# Fitting a nanobody to the helices and loops of janus-B

This site on sex-regulated protein janus-B, from Drosophila pseudoobscura pseudoobscura, mixes oily and charged chemistry. Aromatic and aliphatic side chains lie among acids and bases, across helices, strands and loops. A binder has to cover the nonpolar surface without leaving polar groups cut off from both water and a partner.

Target sequence: MKILNCFSLIGQCAKPILRTYTSPAADLLKLPRVDIKEGKLRYLLLSVYIHGETKHARTVVRGWNTDSHDDIYYKNVRAMEKLGLCTKCLGGGKMDNDESARKIKIHGSCKTFGAANHHKTKEILLSSSKYKNFNITVKK

Starting nanobody: EVQLVESGGGLVQPGRSLTLSCAASGFSIRLFNFGWYRQAPGKQRELVAAIGLFIPQYADSVKGRFTISRDNAKNSIYLQMNSLRPEDTALYYCAAKSVKTLKLYWGQGTQVTVSS

In silico complex, binder last:
């Protein structure tokens, strides 16, 4: 049984042609947990991991002002693939991020990837230094 | 409906080159990862080359000789095989994995035979 390669179509993560000079584990730890813009944005909740090592996955929030959640996914996967890291999308939604009022409203879903667990997204935002004191609400 | 059709296989002499194509239909390949697998008689199917949305990866046995690429505009994936050896003889399969559903799709394969 070849459980170690269960991602095995794409999941033998051989080193990419453009090798990093740091370990994938170090690169994973350096990823910002939160990278979102101000205003009305689309966001994705992403699990980033070393193939075969999902126990050490890092869950990140990514969002910006775009017409498509797919664009957010594409940009972030490009960065992860350069580091030899794997990405699974855990869903998405929308945010109204009013930084001057220190308020974020999380709502909606992603057509391509479904709804993220918005309460998990809220937890991640509140764990960050920038957003820890924001009033963050999840719209039902 | 997801369909993958391989082409470009054939009989070639050692040291020569072939290009395999995998044409996808019924879906856009934009959010799919791809791989080329091969299976020789009596052996397990093995990954030869994979490509994510951007970055390729290769099995050690083909590194430096084979190149995988994708053309999203043509909805197609390619495998350029250079410096072919008799041990490259196999049935070659294109495989696609949806980044949305993680579902795996296979083509029917194209035969590559490398012999004098």
């Amino acid at each position: 049984m070849k459980i170690l390669n269960c991602f095995s179509l794409i999941g033998q993560c051989a080193k990419p042609i453009l090798r990093t000079y740091t370990s994938p584990a170090a690169d994973l730890l350096k990823l910002p947990r939160v990278d979102i813009k101000e205003g009305k944005l689309r966001y994705l909740l992403l699990s980033v991991y070393i193939h075969g090592e999902t126990k050490h996955a890092r869950t990140v929030v990514r969002g910006w002002n775009t017409d498509s959640h797919d664009d957010i996914y594409y940009k972030n996967v490009r960065a992860m693939e350069k580091l030899g890291l794997c990405t699974k999308c855990l869903g998405g939604g929308k945010m109204d991020n009013d930084e001057s009022a220190r308020k974020i409203k999380i709502h909606g879903s992603c057509k391509t990837f479904g709804a993220a667990n918005h309460h998990k997204t809220k937890e991640i935002l509140l764990s960050s230094s920038k957003y820890k004191n924001f009033n963050i609400t999840v719209k039902k | 409906e997801v369909q993958l059709v391989e082409s470009g296989g054939g009989l070639v002499q050692p040291g020569r080159s072939l290009t395999l194509s995998c044409a996808a239909s019924g879906f856009s390949i934009r959010l799919f990862n791809f791989g080329w697998y091969r299976q020789a008689p009596g052996k397990q199917r093995e990954l030869v080359a994979a490509i994510g949305l951007f970055i390729p990866q290769y099995a050690d046995s083909v590194k430096g000789r084979f190149t995988i690429s994708r053309d999203n505009a043509k909805n197609s994936i390619y495998l350029q095989m250079n410096s072919l050896r008799p041990e490259d003889t196999a049935l070659y399969y294109c495989a696609a994995k949806s980044v949305k559903t993680l579902k795996l799709y296979w083509g029917q394969g194209t035969q590559v035979t490398v012999s004098s």

All structures here are predicted, and effects on binding are computed from their interfaces rather than measured. Numbering runs sequentially along each chain, not by an antibody scheme.

At the start, the binder's first two binding loops, CDR1 and CDR2, meet a helical patch around target Y73, Y74, V77 and E81. CDR3 reaches target T112 and F113, and several binder residues touch the target's N-terminal loop. Each candidate is built on the running best and compared with it.

## L31F, N33A and G52L

The first candidate combines L to F at position 31, N to A at position 33 and G to L at position 52, and is predicted to bind much more weakly. In CDR1, L31 originally rests on target Y73 and Y74, and N33 on target I10. CDR2's G52 grazes target E81. No reliable pose emerges, so contacts cannot identify the cause.

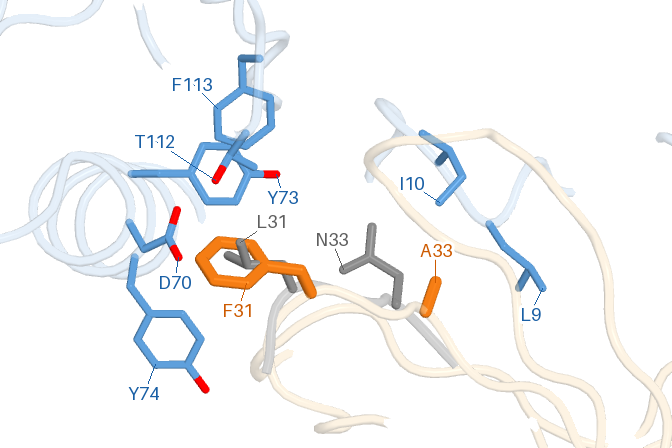
L31F and N33A near target I10, Y73 and Y74, with old side chains gray, new ones orange and target residues blue. In every panel, a dashed line is a polar contact in that particular model; the discussion ignores those that don't recur across predictions.

## P56W and Q57W

P to W at position 56 with Q to W at position 57 is strongly disfavored by the calculation. In the starting CDR2, P56 has no steady partner, while Q57 hydrogen-bonds to the backbone of target A14. Two adjacent indoles may be hard to fit, but the new pose is too uncertain to tell.

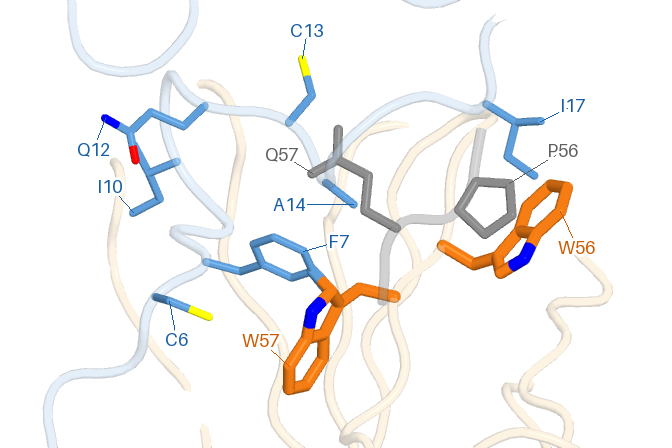
P56W and Q57W near target Q12, C13 and A14.

## Q57S

Q to S at position 57 is expected to enhance affinity slightly and is carried forward. The shorter side chain gives up target A14 without finding a steady replacement, and binder N33 leaves target I10. These losses do not explain the gain.

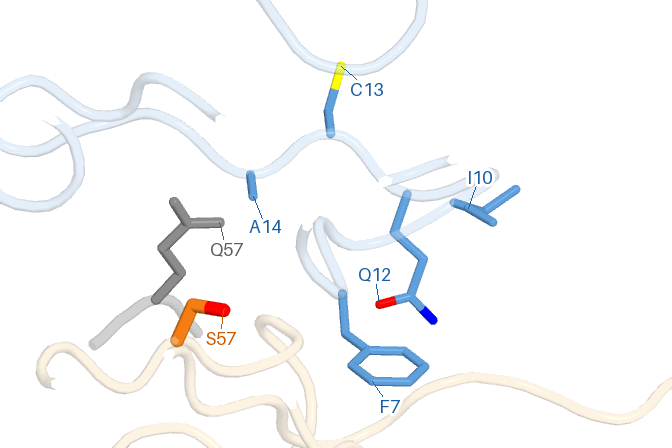
Q57S near target I10 and A14.

## L31Y, V99Q and T101D

With L to Y at position 31, V to Q at position 99 and T to D at position 101, the nanobody is predicted to bind much more tightly and becomes the running best. Where L31 touched target Y73 and Y74, Y31 lies against target D70, Y73, T112 and F113 in a shifted pose and hydrogen-bonds to D70.

In CDR3, Q99 keeps valine's packing against target Y73, adds a hydrogen bond to it, and pairs backbone to backbone with target C89. Position 101, previously unengaged, only brushes target K88. Adding polar partners while retaining packing plausibly suits this mixed surface, though no single mutation can take the credit.

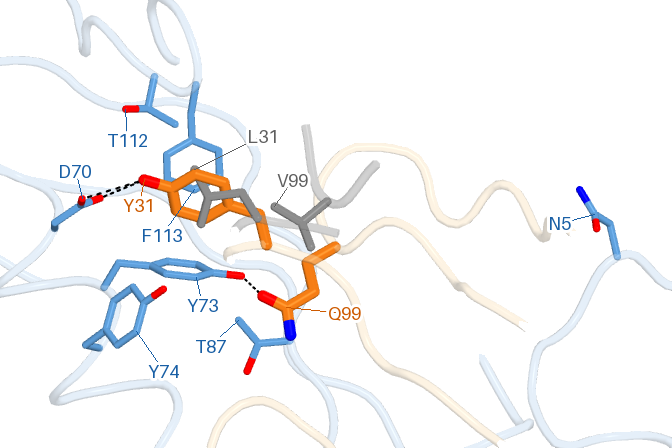
L31Y and V99Q among target D70, Y73, T112 and F113.

## I55N and K97Y

I to N at position 55 plus K to Y at position 97 is predicted to be very damaging. In CDR2, N55 adds a hydrogen bond to target E81 but trades packing on target K82 for I17. In CDR3, position 97 moves from target F7 to H51. The pose shifts and binder Q99 loses target Y73 and C89, so a local gain may carry a distant cost.

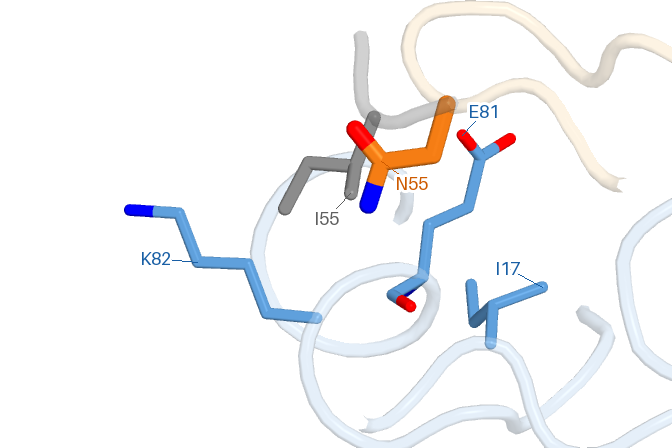
I55N beside target I17, E81 and K82.

## K103R

K to R at position 103 is predicted to be tolerated, without a gain, and is not kept. Neither side chain steadily contacts the target from this CDR3 position. The conserved charge may explain the indifference, although contacts elsewhere rearrange.

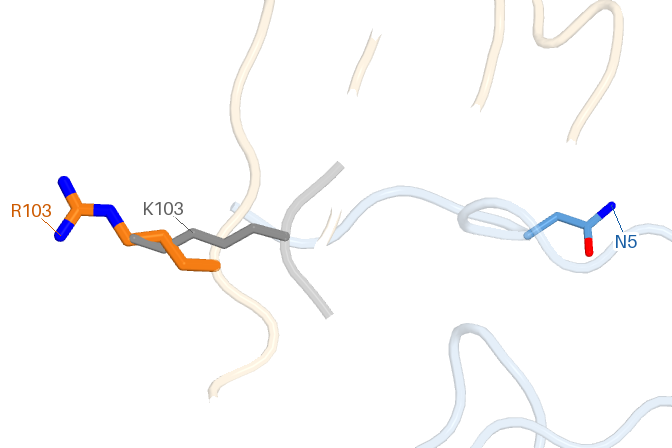
K103R near target N5.

## Q99N

Q to N at position 99 is expected to leave affinity about unchanged, and the running best stands. Asparagine, one carbon shorter, loses packing against target Y73 but preserves the hydrogen bonds to target Y73 and C89. That packing appears dispensable, though new framework contacts may compensate.

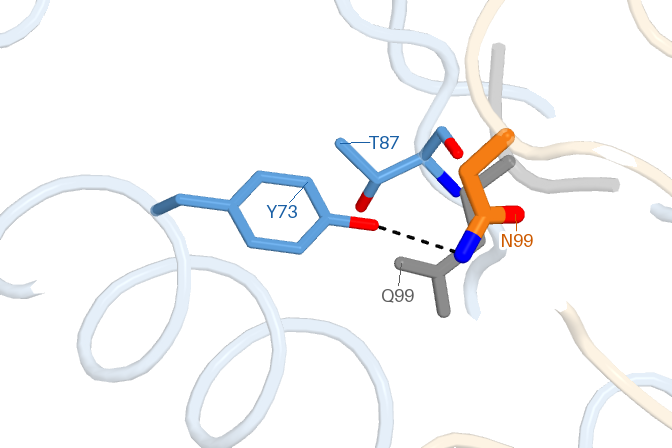
Q99N beside target Y73 and T87.

## N33A, I55V and D101S

The calculation disfavors the combination of N to A at position 33, I to V at position 55 and D to S at position 101. A33 settles against target F7, but V55 exchanges target K82 for I10, and S101 loses a faint contact with target K88. Binder Q99 also parts from target Y73 as the pose moves, which may contribute.

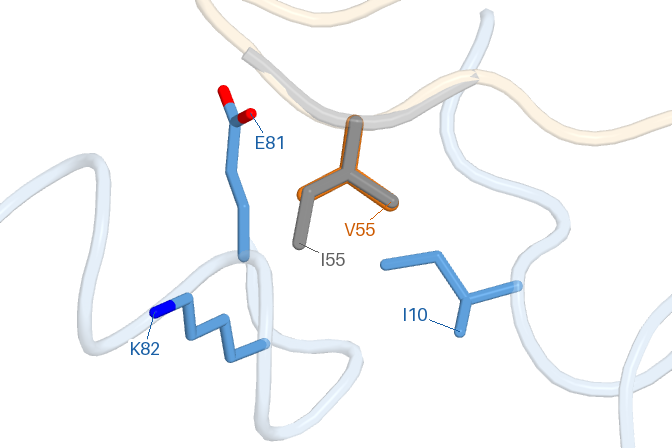
I55V near target I10, E81 and K82, with the old binder overlaid on the new pose.

## L53I and Q99N

L to I at position 53, together with Q to N at position 99, is predicted to be slightly advantageous, and both enter the running best. In CDR2, I53 releases target Y73 but retains target Y74, V77 and the backbone hydrogen bond to E81. N99 again keeps both its hydrogen bonds. Since N99 alone is neutral, the gain probably involves isoleucine, whose branch near the backbone may fit the helix better.

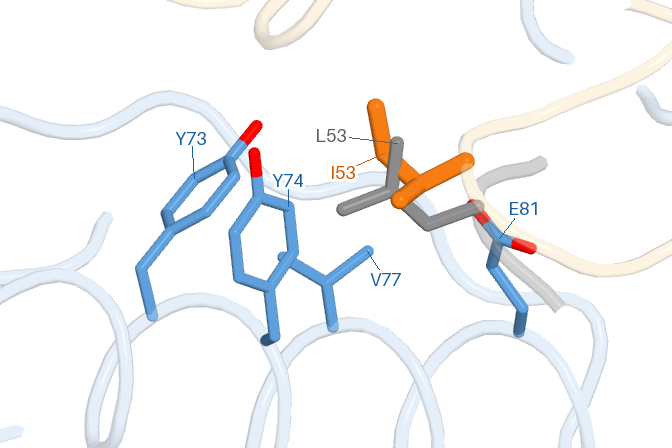
L53I beside target Y73, Y74, V77 and E81.

## F34L, I53V and L104T

F to L at position 34, I to V at position 53 and L to T at position 104 are together predicted to be neutral and are not retained. V53 still covers target Y74 and V77 and adds Y73. CDR1's L34 skims target F7 and CDR3's T104 rests on it, as their predecessors do. Smaller side chains seem acceptable where these contacts survive.

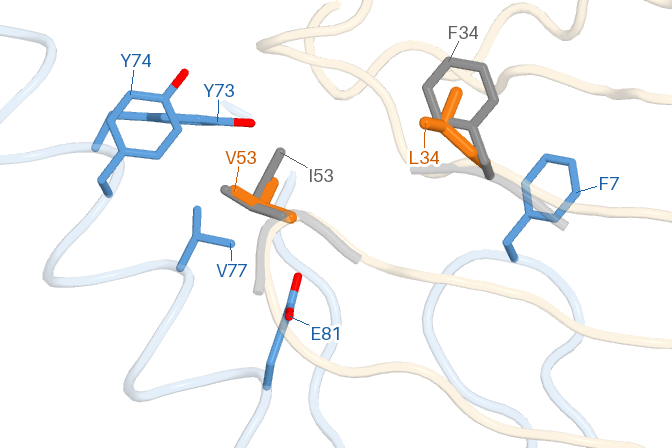
I53V and F34L near target F7, Y74 and V77.

## Y31W, G35M and Y58L

Y to W at position 31, G to M at position 35 and Y to L at position 58 are expected to reduce affinity sharply. W31 keeps broad packing but lacks tyrosine's hydroxyl and loses the hydrogen bond to target D70. Neighboring binder R30 loses its salt bridge to that acid and its hydrogen bonds to target Y74. This broken network is a plausible cause, although M35 and L58, without steady target contacts, could disturb the nanobody itself.

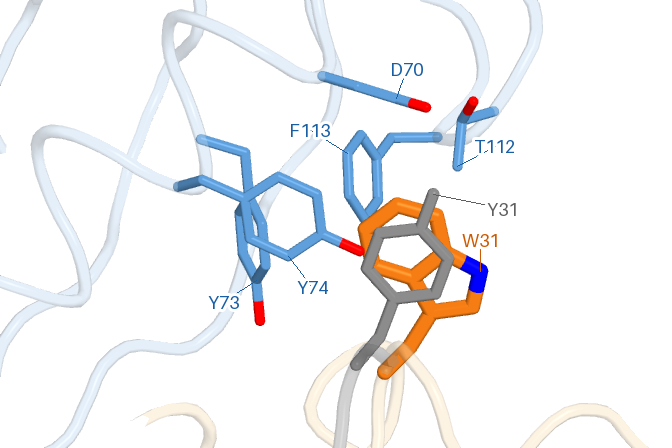
Y31W among target D70, Y73, Y74 and F113.

## N33E, I55V and S57Q

A candidate carrying N to E at position 33, I to V at position 55 and S to Q at position 57 is predicted to bind more weakly. E33 stays on target F7 but brings a negative charge close to target E81, while V55 loses target K82. Repulsion and lost packing may outweigh Q57's new hydrogen bond to target H51.

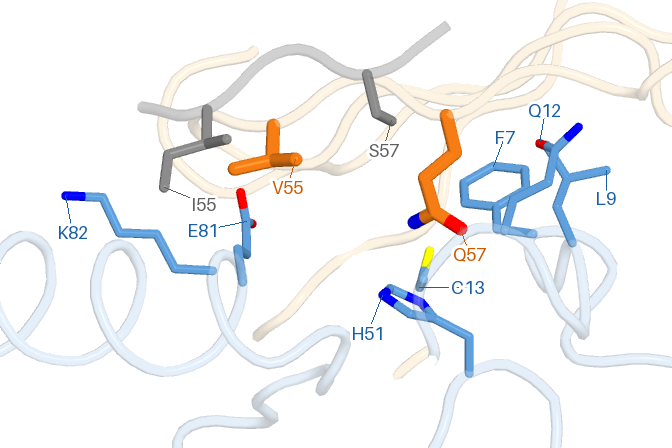
S57Q and I55V near target H51, E81 and K82.

## Y31W, S57V and A96Y

The calculation strongly disfavors Y to W at position 31 combined with S to V at position 57 and A to Y at position 96. In the running best, Y31 bonds to target D70, S57 touches target L4, and CDR3's A96 just reaches target F7. All three replacements add bulk, but without a dependable pose, crowding remains a guess.

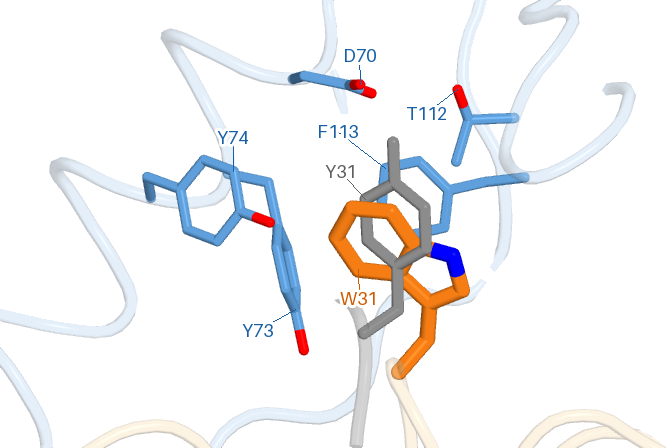
Y31W with target D70, Y73, T112 and F113.

## S57Q, K97R and N99G

Much weaker binding is predicted for S to Q at position 57, K to R at position 97 and N to G at position 99. Q57 moves from target L4 to A14, and R97 spreads across target N5 through S8, beyond lysine's contacts with C6 and F7. G99 retains the backbone bond to target C89 but has no side chain for target Y73. Glycine may also loosen CDR3.

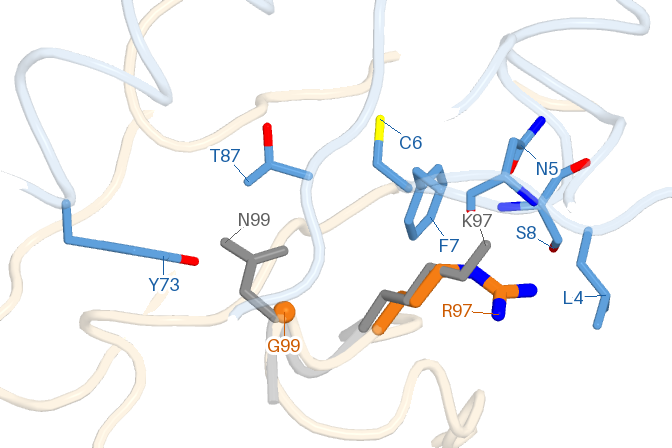
K97R and N99G near target N5, F7 and Y73.

## F54Q

F to Q at position 54 is expected to reduce affinity. The CDR2 phenyl ring spans target Y74, V77 and R78. Of these, glutamine keeps only R78, adding a hydrogen bond, while its backbone still holds target E81. Binder R30 also loses some of its hold on target Y74. The new polar bond apparently cannot repay the lost nonpolar cover.

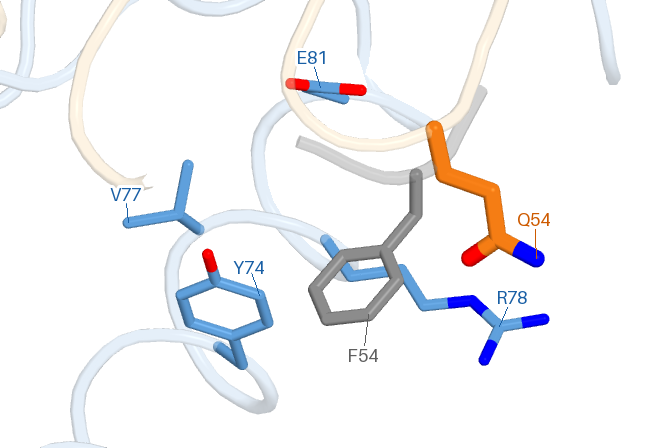
F54Q beside target Y74, V77, R78 and E81.

## N33G

N to G at position 33 is predicted to be damaging. Removing the side chain ends its contact with target F7, and binder L47, A50 and K97 also leave that ring as the pose shifts. N33 may help organize this cluster, or glycine may make CDR1 too flexible.

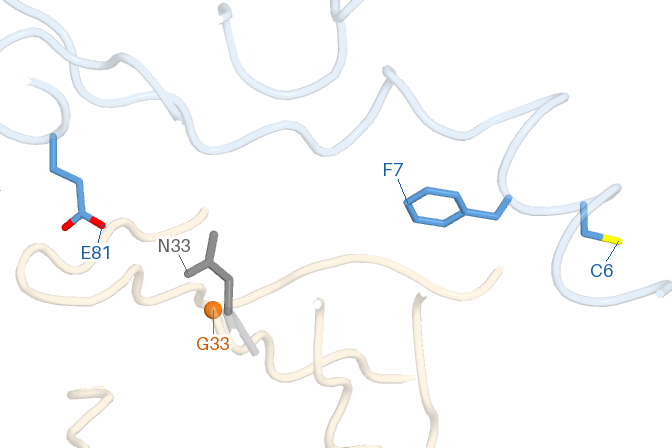
N33G near target C6, F7 and E81.

## I53F, S57L and L102Y

I to F at position 53, S to L at position 57 and L to Y at position 102 are expected to reduce affinity greatly. Beforehand, I53 sits on target Y74 and V77, S57 on target L4, and CDR3's L102 on target Y49 and K88. Larger residues might overfill these spaces, but the candidate cannot be placed reliably enough to say.

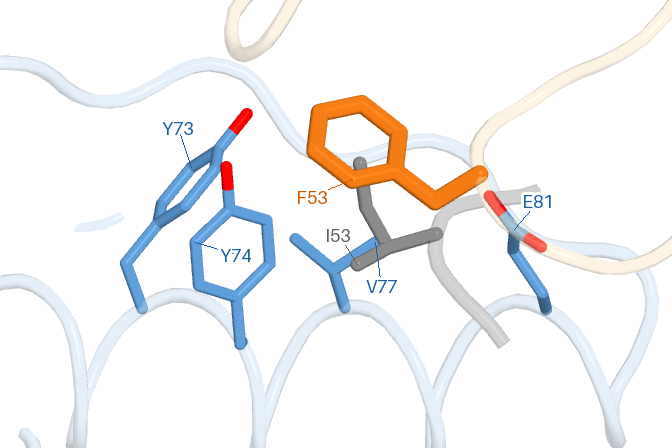
I53F with target Y73, Y74 and V77.

## Y31I, A59W and L102R

Together, Y to I at position 31, A to W at position 59 and L to R at position 102 are disfavored by the calculation. I31 keeps target Y73, T112 and F113 but loses D70. R102 trades target Y49 for N5, and CDR2's W59 newly reaches target Q12 and C13. The added loop contacts seemingly fail to offset the losses.

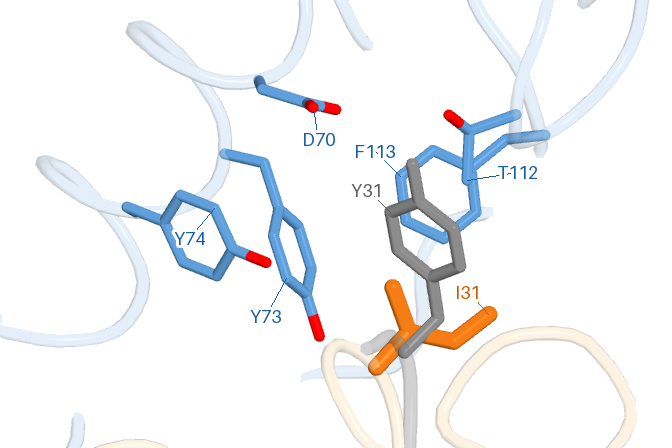
Y31I among target D70, Y73, T112 and F113.

## R30K, S57Q and L102D

With R to K at position 30, S to Q at position 57 and L to D at position 102, the nanobody is predicted to bind more weakly. K30 keeps the backbone bond to target Y74 but loses arginine's side-chain contacts there and its salt bridge to target D70, suggesting that charge alone is insufficient. D102 gains a salt bridge to target K88 but leaves Y49, and Q57 moves from target L4 to I17.

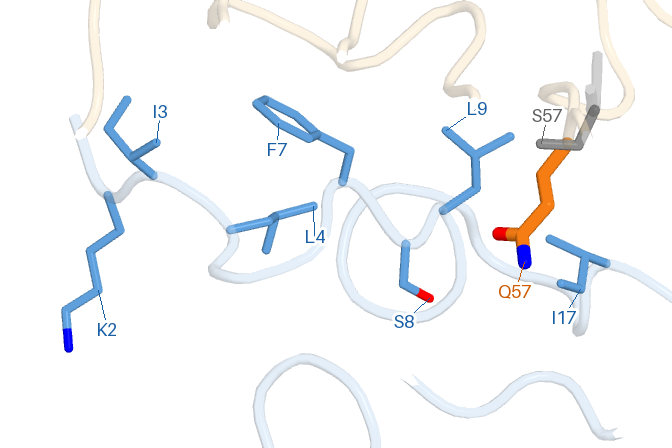
S57Q near target L4, L9 and I17.

## What janus-B wants from a binder

The best design overall is the candidate that adds I53 and N99 to the earlier Y31, S57 and D101. It is predicted to bind much more tightly than the start, with a confidently modelled interface.

Final sequence: EVQLVESGGGLVQPGRSLTLSCAASGFSIRYFNFGWYRQAPGKQRELVAAIGIFIPSYADSVKGRFTISRDNAKNSIYLQMNSLRPEDTALYYCAAKSNKDLKLYWGQGTQVTVSS

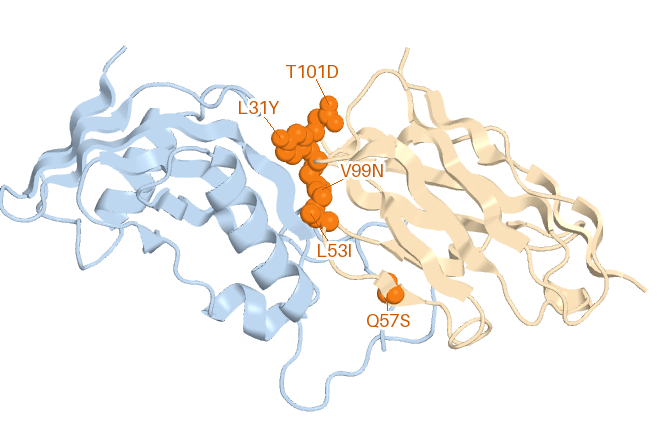
The final complex, with the target pale blue, the binder pale orange and side chains that differ from the start as orange spheres.

In CDR1, the predictions favor R30 and Y31, whose flat groups combine packing with polar bonds to target D70. In CDR2, they favor a branched aliphatic residue at 53, an aromatic ring at 54 and isoleucine at 55, covering the helix while their backbones bond to target E81. In CDR3, they favor an amide at 99 for target Y73, and the best design retains K100 against target T112 and F113 and L102 against target Y49 and K88. A small serine at 57 is mildly preferred, and N33 appears worth keeping beside target F7.

The predictions disfavor glutamine at 54 and glycine at 33. Less certainly, because these mutations come in groups, they argue against an acid near target E81, losing the bonds to target D70, and adding several bulky residues at once. Contacts with the target's N-terminal loop change readily between poses, so gaining one there is weak evidence of a better design.